# Minibinder design against a type IV Mrr restriction endonuclease domain protein

Target sequence: MRLRDGAADPGDRAAAPPGEPAVRATTDAVTAAVRHLRRLGHEDVRCTGRHSPSGTGLVGRGILAQVDPSPRPTTARDVECLWLAAMTESAGCLYFSVTGYDAEARVRADALDVPLFLLDPAGPARPVNGPADRA

Starting binder: MEEKVEEYLEKLRKMLTKFAEVLASFEDISEEEAIEMVRQFLENSERKFLEENGIKEEEVDEEFKEEMGKLFAKAVNIILKKREERKK

A model of the two together, with the target as the first chain:
């Protein structure tokens, strides 16, 4: 018997194979984000049907959210992209990440007043910055 | 109402400036698309402000419309200037 150890592979496994684990991770992240948005008082939350390398979009009354299930940290560009879309629609925005945010993303989100959350499939999403604490 | 309008325009000016600067930094958005996004931002922001305050569009005076036009032009100029700077 030989175990396949993917953790020892330094290669470019950035593109996960399409399959049930990636779909399940995305589904779990979206479910957790929707649950948290409802806890914050947002109703009528639905998926936009738009998927991007940074994840899945959610929309509710007066808000847009992005759910990033990817294994890489969310970047400042990702935050800016969500913020631009939200401002165009005169809506607020919230970001949900499974992995977390790099330092530039946290700085930018604070400057743009974008709430950042860290998703926990087993529990409630956790606020990462001041805007999220006040959300 | 006049205080609410002045407060709105000041907040809009600051937000629009930031919006235009962030938008101009995206290289894969064309100049035409960026300008259209500015237009949409202002239209949607204005509509929401008027609705929230019970102001009908025909009640909007010409000074308000003039200020909105100045904001649009300012945002477009920010986009054009920043993109020209990137060519250097």
């Amino acid at each position: 018997m030989r175990l396949r150890d993917g953790a020892a592979d330094p290669g470019d496994r950035a593109a996960a194979p399409p399959g049930e684990p990636a779909v399940r991770a995305t589904t779990d992240a979206v479910t957790a984000a929707v649950r948290h948005l409802r806890r914050l008082g947002h109703e009528d939350v639905r998926c936009t049907g738009r998927h991007s390398p940074s994840g899945t979009g959610l929309v509710g009354r007066g808000i847009l959210a992005q759910v990033d299930p990817s294994p890489r940290p969310t970047t400042a560009r990702d935050v800016e992209c969500l913020w631009l879309a939200a401002m165009t629609e005169s809506a607020g925005c919230l970001y949900f990440s499974v992995t977390g945010y790099d330092a530039e993303a946290r700085v930018r989100a604070d400057a743009l007043d974008v709430p950042l959350f860290l998703l926990d499939p087993a529990g409630p999403a956790r606020p990462v910055n001041g805007p999220a604490d006040r959300a | 109402m006049e205080e609410k309008v002045e407060e709105y325009l000041e907040k809009l000016r600051k937000m629009l400036t930031k919006f235009a600067e962030v938008l101009a930094s995206f290289e894969d958005i064309s100049e035409e698309e960026a300008i259209e996004m500015v237009r949409q931002f202002l239209e949607n922001s204005e509509r929401k402000f008027l609705e929230e305050n019970g102001i009908k569009e025909e009640e909007v005076d010409e000074e308000f419309k003039e200020e909105m036009g100045k904001l649009f032009a300012k945002a477009v100029n920010i986009i054009l200037k920043k993109r020209e700077e990137r060519k250097k």

The site was largely helical. It combined the target's hydrophobic Trp83, Leu84, Met87 and Leu112 with charged Arg77, Glu80 and Glu89. The binder faced it with two helices and the loop between them. All structures and effects on binding were predicted by computation, and none was measured.

## 1. Binder positions 19 and 44

With valine in place of Phe19 and lysine in place of Asn44, the binder was predicted to grip the target far worse. Phe19 had rested against target Trp83, Leu84 and Met87, while Asn44 had hydrogen-bonded to the backbone of target Thr88. No reliable pose emerged, perhaps because valine was too short to fill the ring's space.

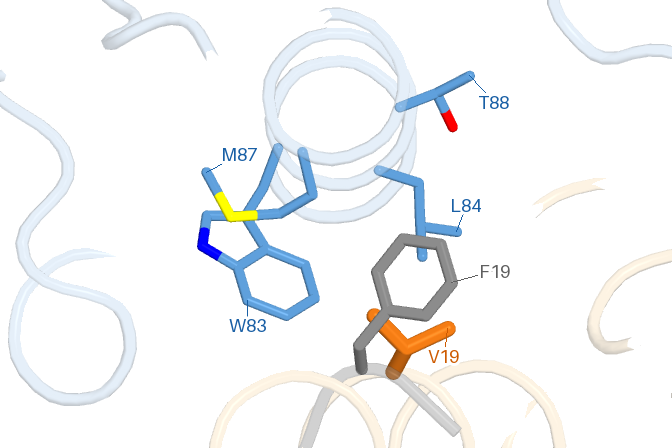
Valine in place of Phe19 near target Trp83, Leu84 and Met87, with the old side chain gray, the new one orange and target residues blue. In every panel, a dashed line is a polar contact in that particular model; the text follows the consensus of the predictions, so the two can differ.

## 2. Binder positions 19 and 45

The candidate with glycine in place of Phe19 and asparagine in place of Ser45 was expected to associate much less readily than the starting design. It could not be placed with confidence. Ser45 had only grazed target Ser90, so the likelier cause was glycine, which removes the hydrophobic side chain and tends to destabilize helices.

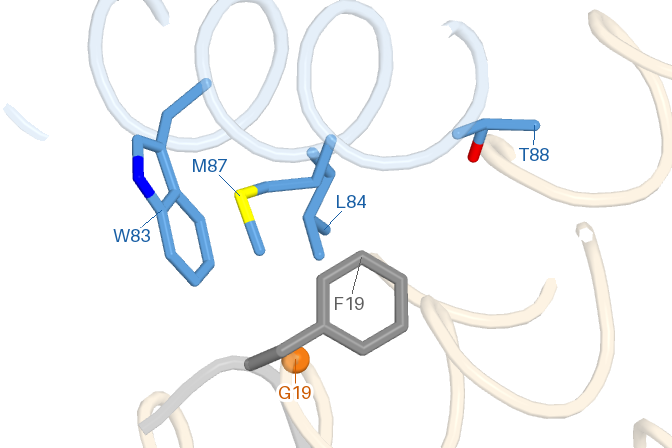
Glycine in place of Phe19, beside target Trp83, Leu84 and Met87.

## 3. Binder positions 22 and 41

From what the model said, aspartate in place of Val22 and tyrosine in place of Phe41 likely diminished binding greatly. The bound arrangement became uncertain. Val22 had sat against target Glu80, Trp83 and Leu84, where an acid would probably face both burial and repulsion. Tyrosine also added a hydroxyl to the ring that had touched target Met87 and Thr88.

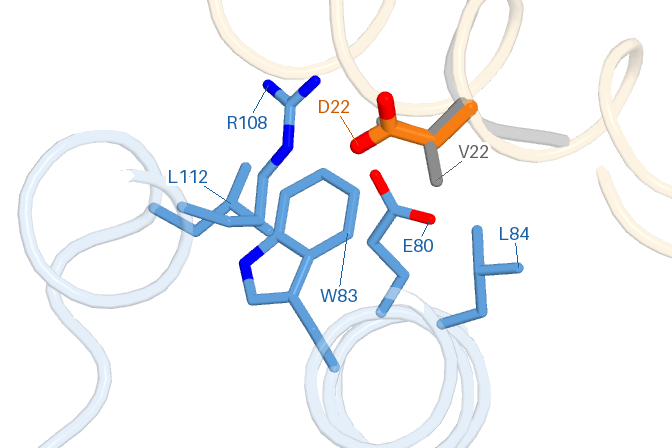
Aspartate in place of Val22, overlaid on the earlier pose near target Glu80, Trp83 and Leu84.

## 4. Binder positions 41 and 48

With isoleucine in place of Phe41 and glutamine in place of Lys48, the predicted grip was far weaker. The candidate gave up the ring against target Met87 and Thr88, along with the lysine that had hydrogen-bonded to the backbone of target Ser90. Either loss could explain why it found no dependable pose.

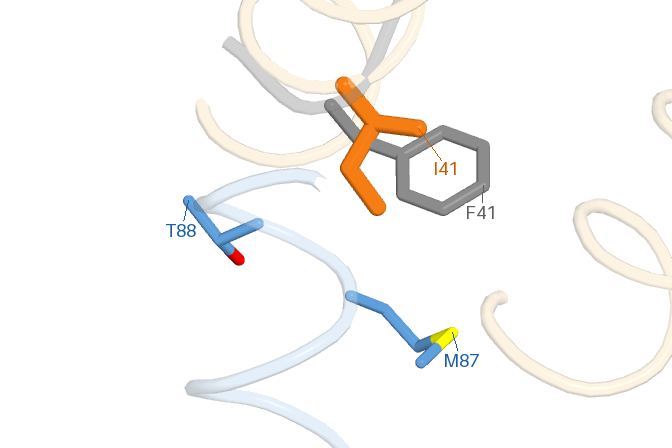
Isoleucine in place of Phe41, beside target Met87 and Thr88.

## 5. Binder positions 18 and 45

Tryptophan in place of Lys18 and alanine in place of Ser45 gave a candidate expected to associate far less readily. Tryptophan kept lysine's contacts with target Trp83 and Leu112 and touched Ala111, but lost the hydrogen bond to that alanine's backbone. Position 45 still just brushed target Ser90. The lost bond or the added bulk may have mattered, though the contacts hardly explained so large a drop.

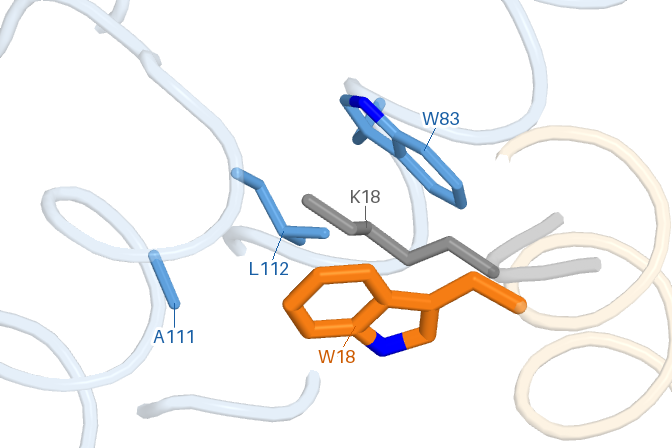
Tryptophan in place of Lys18, beside target Trp83, Ala111 and Leu112.

## 6. Binder positions 26 and 40

According to the model, histidine in place of Phe26 and arginine in place of Gln40 likely enhanced binding. In the loop, Phe26 had lain against target Arg77, Glu80, Cys81 and Leu84. Histidine kept all but Cys81 and added hydrogen bonds to Arg77 and Glu80, as its ring can both donate and accept them.

Gln40 had scarcely reached target Thr88, whereas arginine lay against it and formed a salt bridge with target Glu89. Both changes plausibly suited the charged edges of the site, although binder Met15 lost touch with target Trp83. Both were carried forward in what became the best design so far.

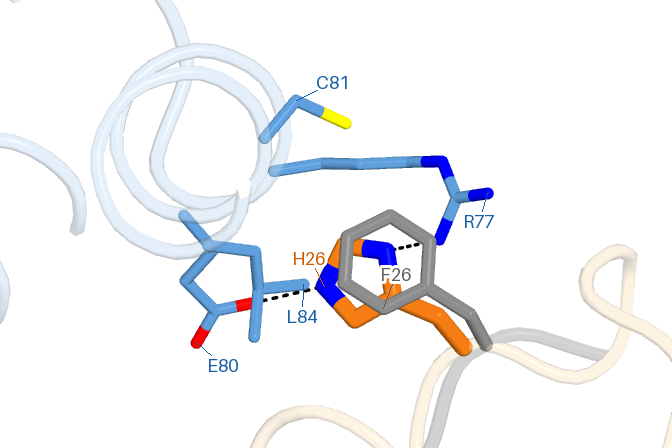
Histidine in place of Phe26, among target Arg77, Glu80, Cys81 and Leu84.

## 7. Binder positions 19 and 26

With leucine in place of Phe19 and phenylalanine in place of His26, the binder was predicted to hold on far worse than the best design so far. No convincing pose remained. The reversion removed histidine's hydrogen-bonding groups, but the starting design had docked with Phe26. This suggested that leucine, though hydrophobic, was a poor substitute for the ring at 19.

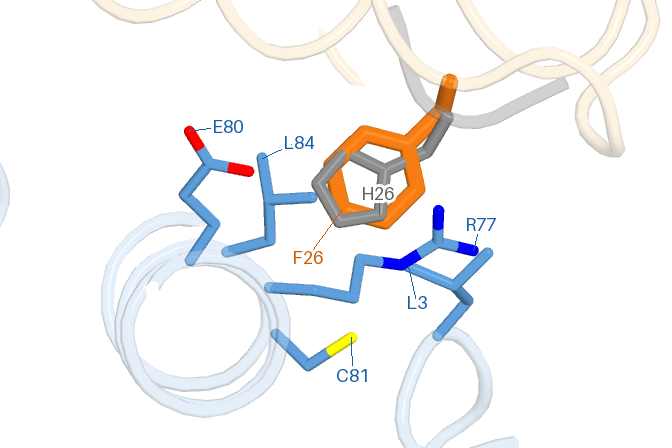
Phenylalanine in place of His26, near target Arg77, Glu80 and Leu84.

## 8. Binder positions 22 and 26

The candidate with isoleucine in place of Val22 and asparagine in place of His26 was expected to associate less readily. Isoleucine kept valine's contacts and also reached target Leu112, and binder Met15 regained target Trp83. Asparagine still hydrogen-bonded to target Arg77, but lost the bond to Glu80 and all the ring's packing, which probably outweighed those gains.

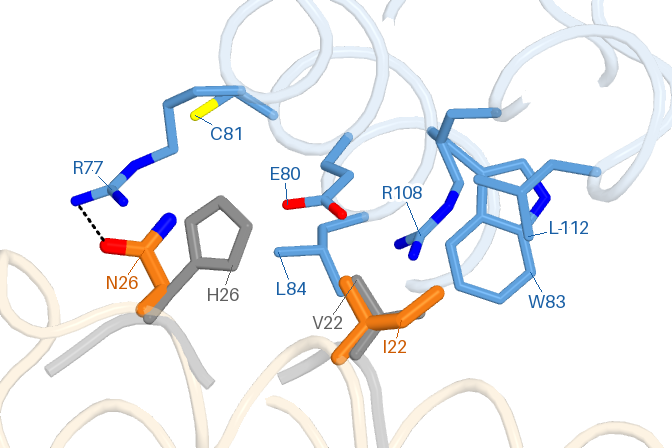
Isoleucine in place of Val22 and asparagine in place of His26, near target Arg77, Glu80, Trp83, Leu84 and Leu112.

## 9. Binder positions 22 and 27

From what the model said, isoleucine in place of Val22 and leucine in place of Glu27 likely strengthened binding. Isoleucine's extra carbon again extended the packing to target Leu112, this time with His26 retained. Binder Met15 recovered target Trp83, and binder Asn44 gained contact with target Glu89.

Neither residue at loop position 27 touched the target consistently. Isoleucine therefore offered the more direct explanation, but an indirect effect of leucine remained possible. The best design so far now carried both changes, along with His26 and Arg40.

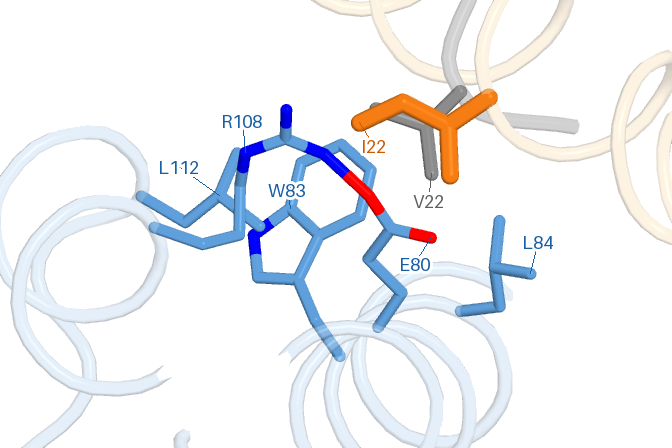
Isoleucine in place of Val22, among target Glu80, Trp83, Leu84 and Leu112.

## 10. Binder positions 23 and 44

With isoleucine in place of Leu23 and lysine in place of Asn44, the modelled grip was much poorer. Position 23 still touched target Leu84. Lysine traded the hydrogen bond to the target's Thr88 backbone for a salt bridge with Glu89, and binder His26 stopped packing against target Glu80. The new charge pair may have been poor compensation, or isoleucine's branching may have disturbed the fit.

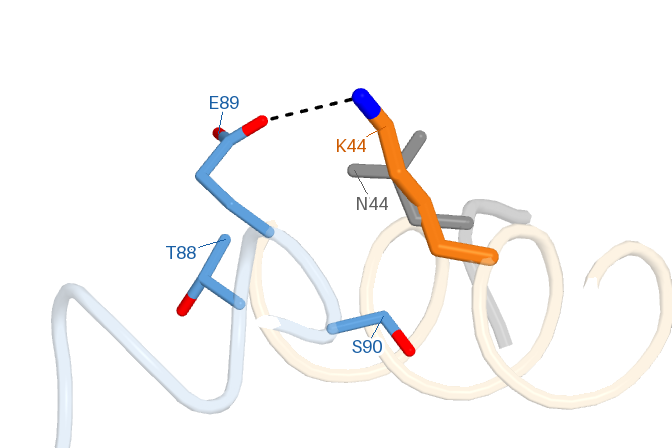
Lysine in place of Asn44, beside target Thr88, Glu89 and Ser90.

## 11. Binder positions 22 and 44

Lysine in place of Ile22 and aspartate in place of Asn44 gave a candidate predicted to associate much less readily. Its placement was unresolved. Lysine brought a charge to a position surrounded by target Trp83, Leu84 and Leu112, and nearby Glu80 may not have offset the cost. Aspartate lacked asparagine's hydrogen-bond donor and could have repelled target Glu89.

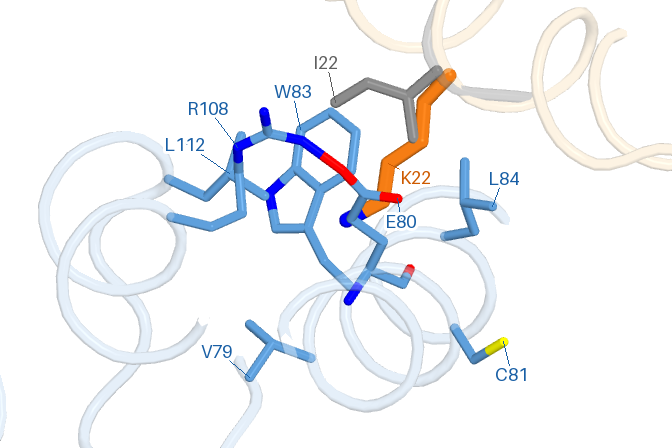
Lysine in place of Ile22, overlaid on the earlier pose near target Glu80, Trp83, Leu84 and Leu112.

## 12. Binder positions 22 and 28

By the model's account, arginine in place of Ile22 and glutamine in place of Asp28 likely weakened binding sharply. Again there was no trustworthy pose. Arginine probably suited the hydrophobic surroundings as poorly as the other charged residues, and neutral glutamine could not maintain Asp28's salt bridge with target Arg77.

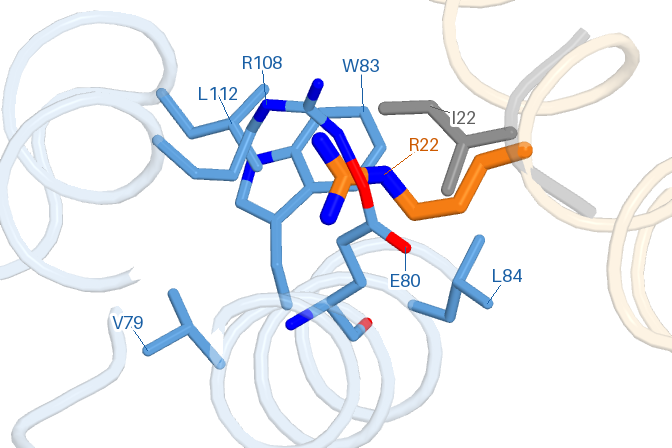
Arginine in place of Ile22, overlaid on the earlier pose near target Glu80, Trp83, Leu84 and Arg108.

## 13. Binder positions 28 and 40

With asparagine in place of Asp28 and alanine in place of Arg40, the binder was predicted to grip far worse. It had no well-defined position on the target. The changes removed the partners of target Arg77 and Glu89 together, suggesting that these salt bridges helped to anchor opposite ends of the site.

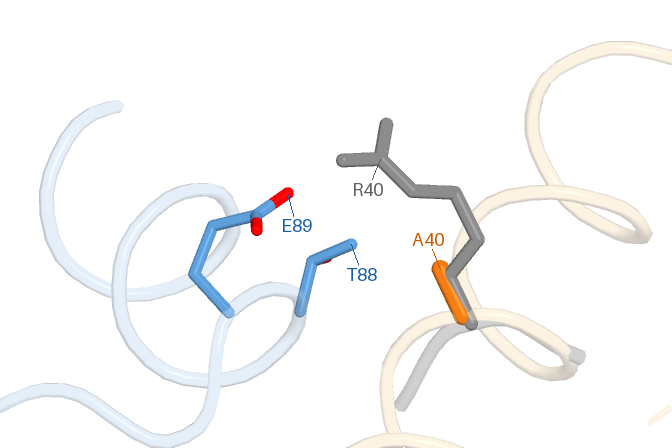
Alanine in place of Arg40, overlaid on the earlier pose beside target Thr88 and Glu89.

## 14. Binder positions 28 and 41

The candidate with alanine in place of Asp28 and histidine in place of Phe41 was expected to associate less readily. Alanine lost the salt bridge to target Arg77 and made no lasting contact. Histidine still lay against target Met87 and hydrogen-bonded to its backbone, while its own backbone bonded to that of target Thr88. Binder Met37 also reached Thr88. These gains apparently fell short, but a pose survived without Asp28.

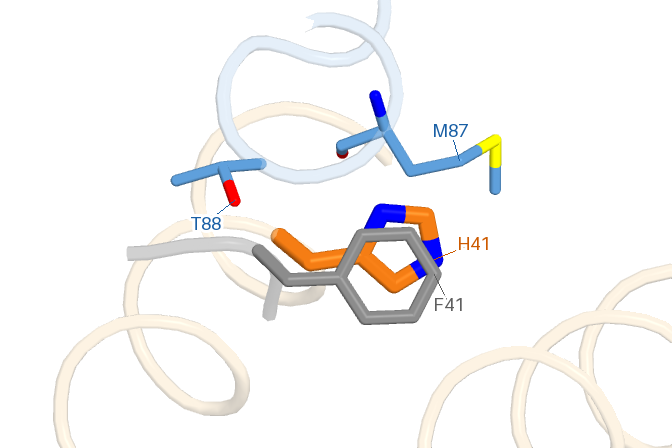
Histidine in place of Phe41, beside target Met87 and Thr88.

## 15. Binder positions 19 and 22

From what the model said, tyrosine in place of Phe19 and phenylalanine in place of Ile22 likely diminished binding greatly. Tyrosine kept the old ring's contacts and added a hydrogen bond to target Thr88. Phenylalanine at 22 kept target Glu80 and reached Arg108 but lost Trp83, Leu84 and Leu112, as though too bulky for the space. Binder His26 also lost its packing against target Glu80.

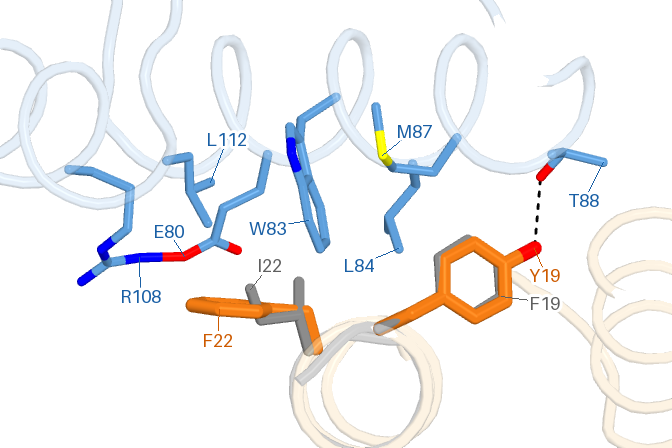
Phenylalanine in place of Ile22 and tyrosine in place of Phe19, near target Glu80, Trp83, Leu84, Thr88 and Arg108.

## 16. Binder positions 19 and 26

With valine in place of Phe19 and arginine in place of His26, the predicted hold was far weaker. No credible pose was found. Valine again removed the ring facing target Trp83, Leu84 and Met87, while arginine replaced a hydrogen-bonding partner of target Arg77 with a potentially repulsive charge.

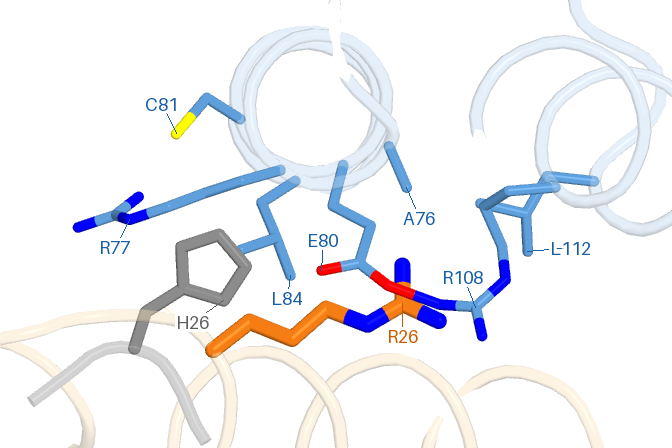
Arginine in place of His26, overlaid on the earlier pose near target Arg77, Glu80 and Leu84.

## The resulting design

Candidate 9 was the best overall, with Ile22, His26, Leu27 and Arg40. It had a confidently modelled interface and was predicted to bind better than the starting design.

Final binder: MEEKVEEYLEKLRKMLTKFAEILASHLDISEEEAIEMVRRFLENSERKFLEENGIKEEEVDEEFKEEMGKLFAKAVNIILKKREERKK

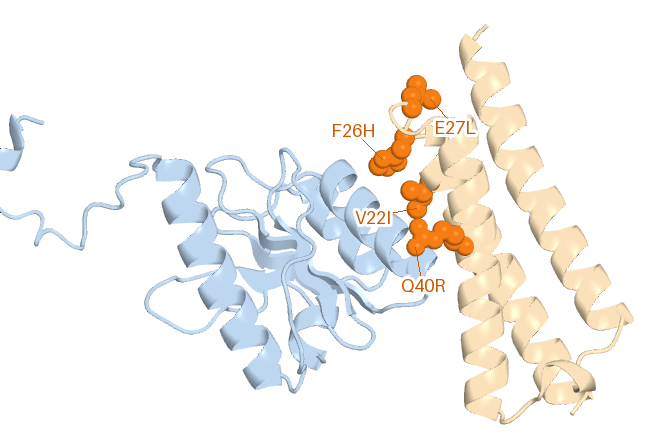
The whole final complex, with the target pale blue, the binder pale orange and side chains that differ from the start as orange spheres.

## What the target wants from a binder

Because the changes came in pairs, preferences at individual positions remained inferences. The predictions favored a hydrophobic center against target Trp83, Leu84, Met87 and Leu112. This meant phenylalanine at binder position 19 and a medium-sized aliphatic residue such as isoleucine at 22, supported by Met15, Lys18, Leu23 and Phe41.

At the edges, they favored matched polar partners: a hydrogen-bonding ring at 26 for target Arg77 and Glu80, an acid at 28 for Arg77, arginine at 40 for Glu89, and a neutral amide at 44 for the Thr88 backbone.

They disfavored candidates with a non-aromatic residue at 19, a charge or large ring at 22, tryptophan at 18, or a charge at 44. Adding a hydrogen bond or salt bridge did not improve predicted binding in the candidates that gave up an existing polar anchor or the central packing.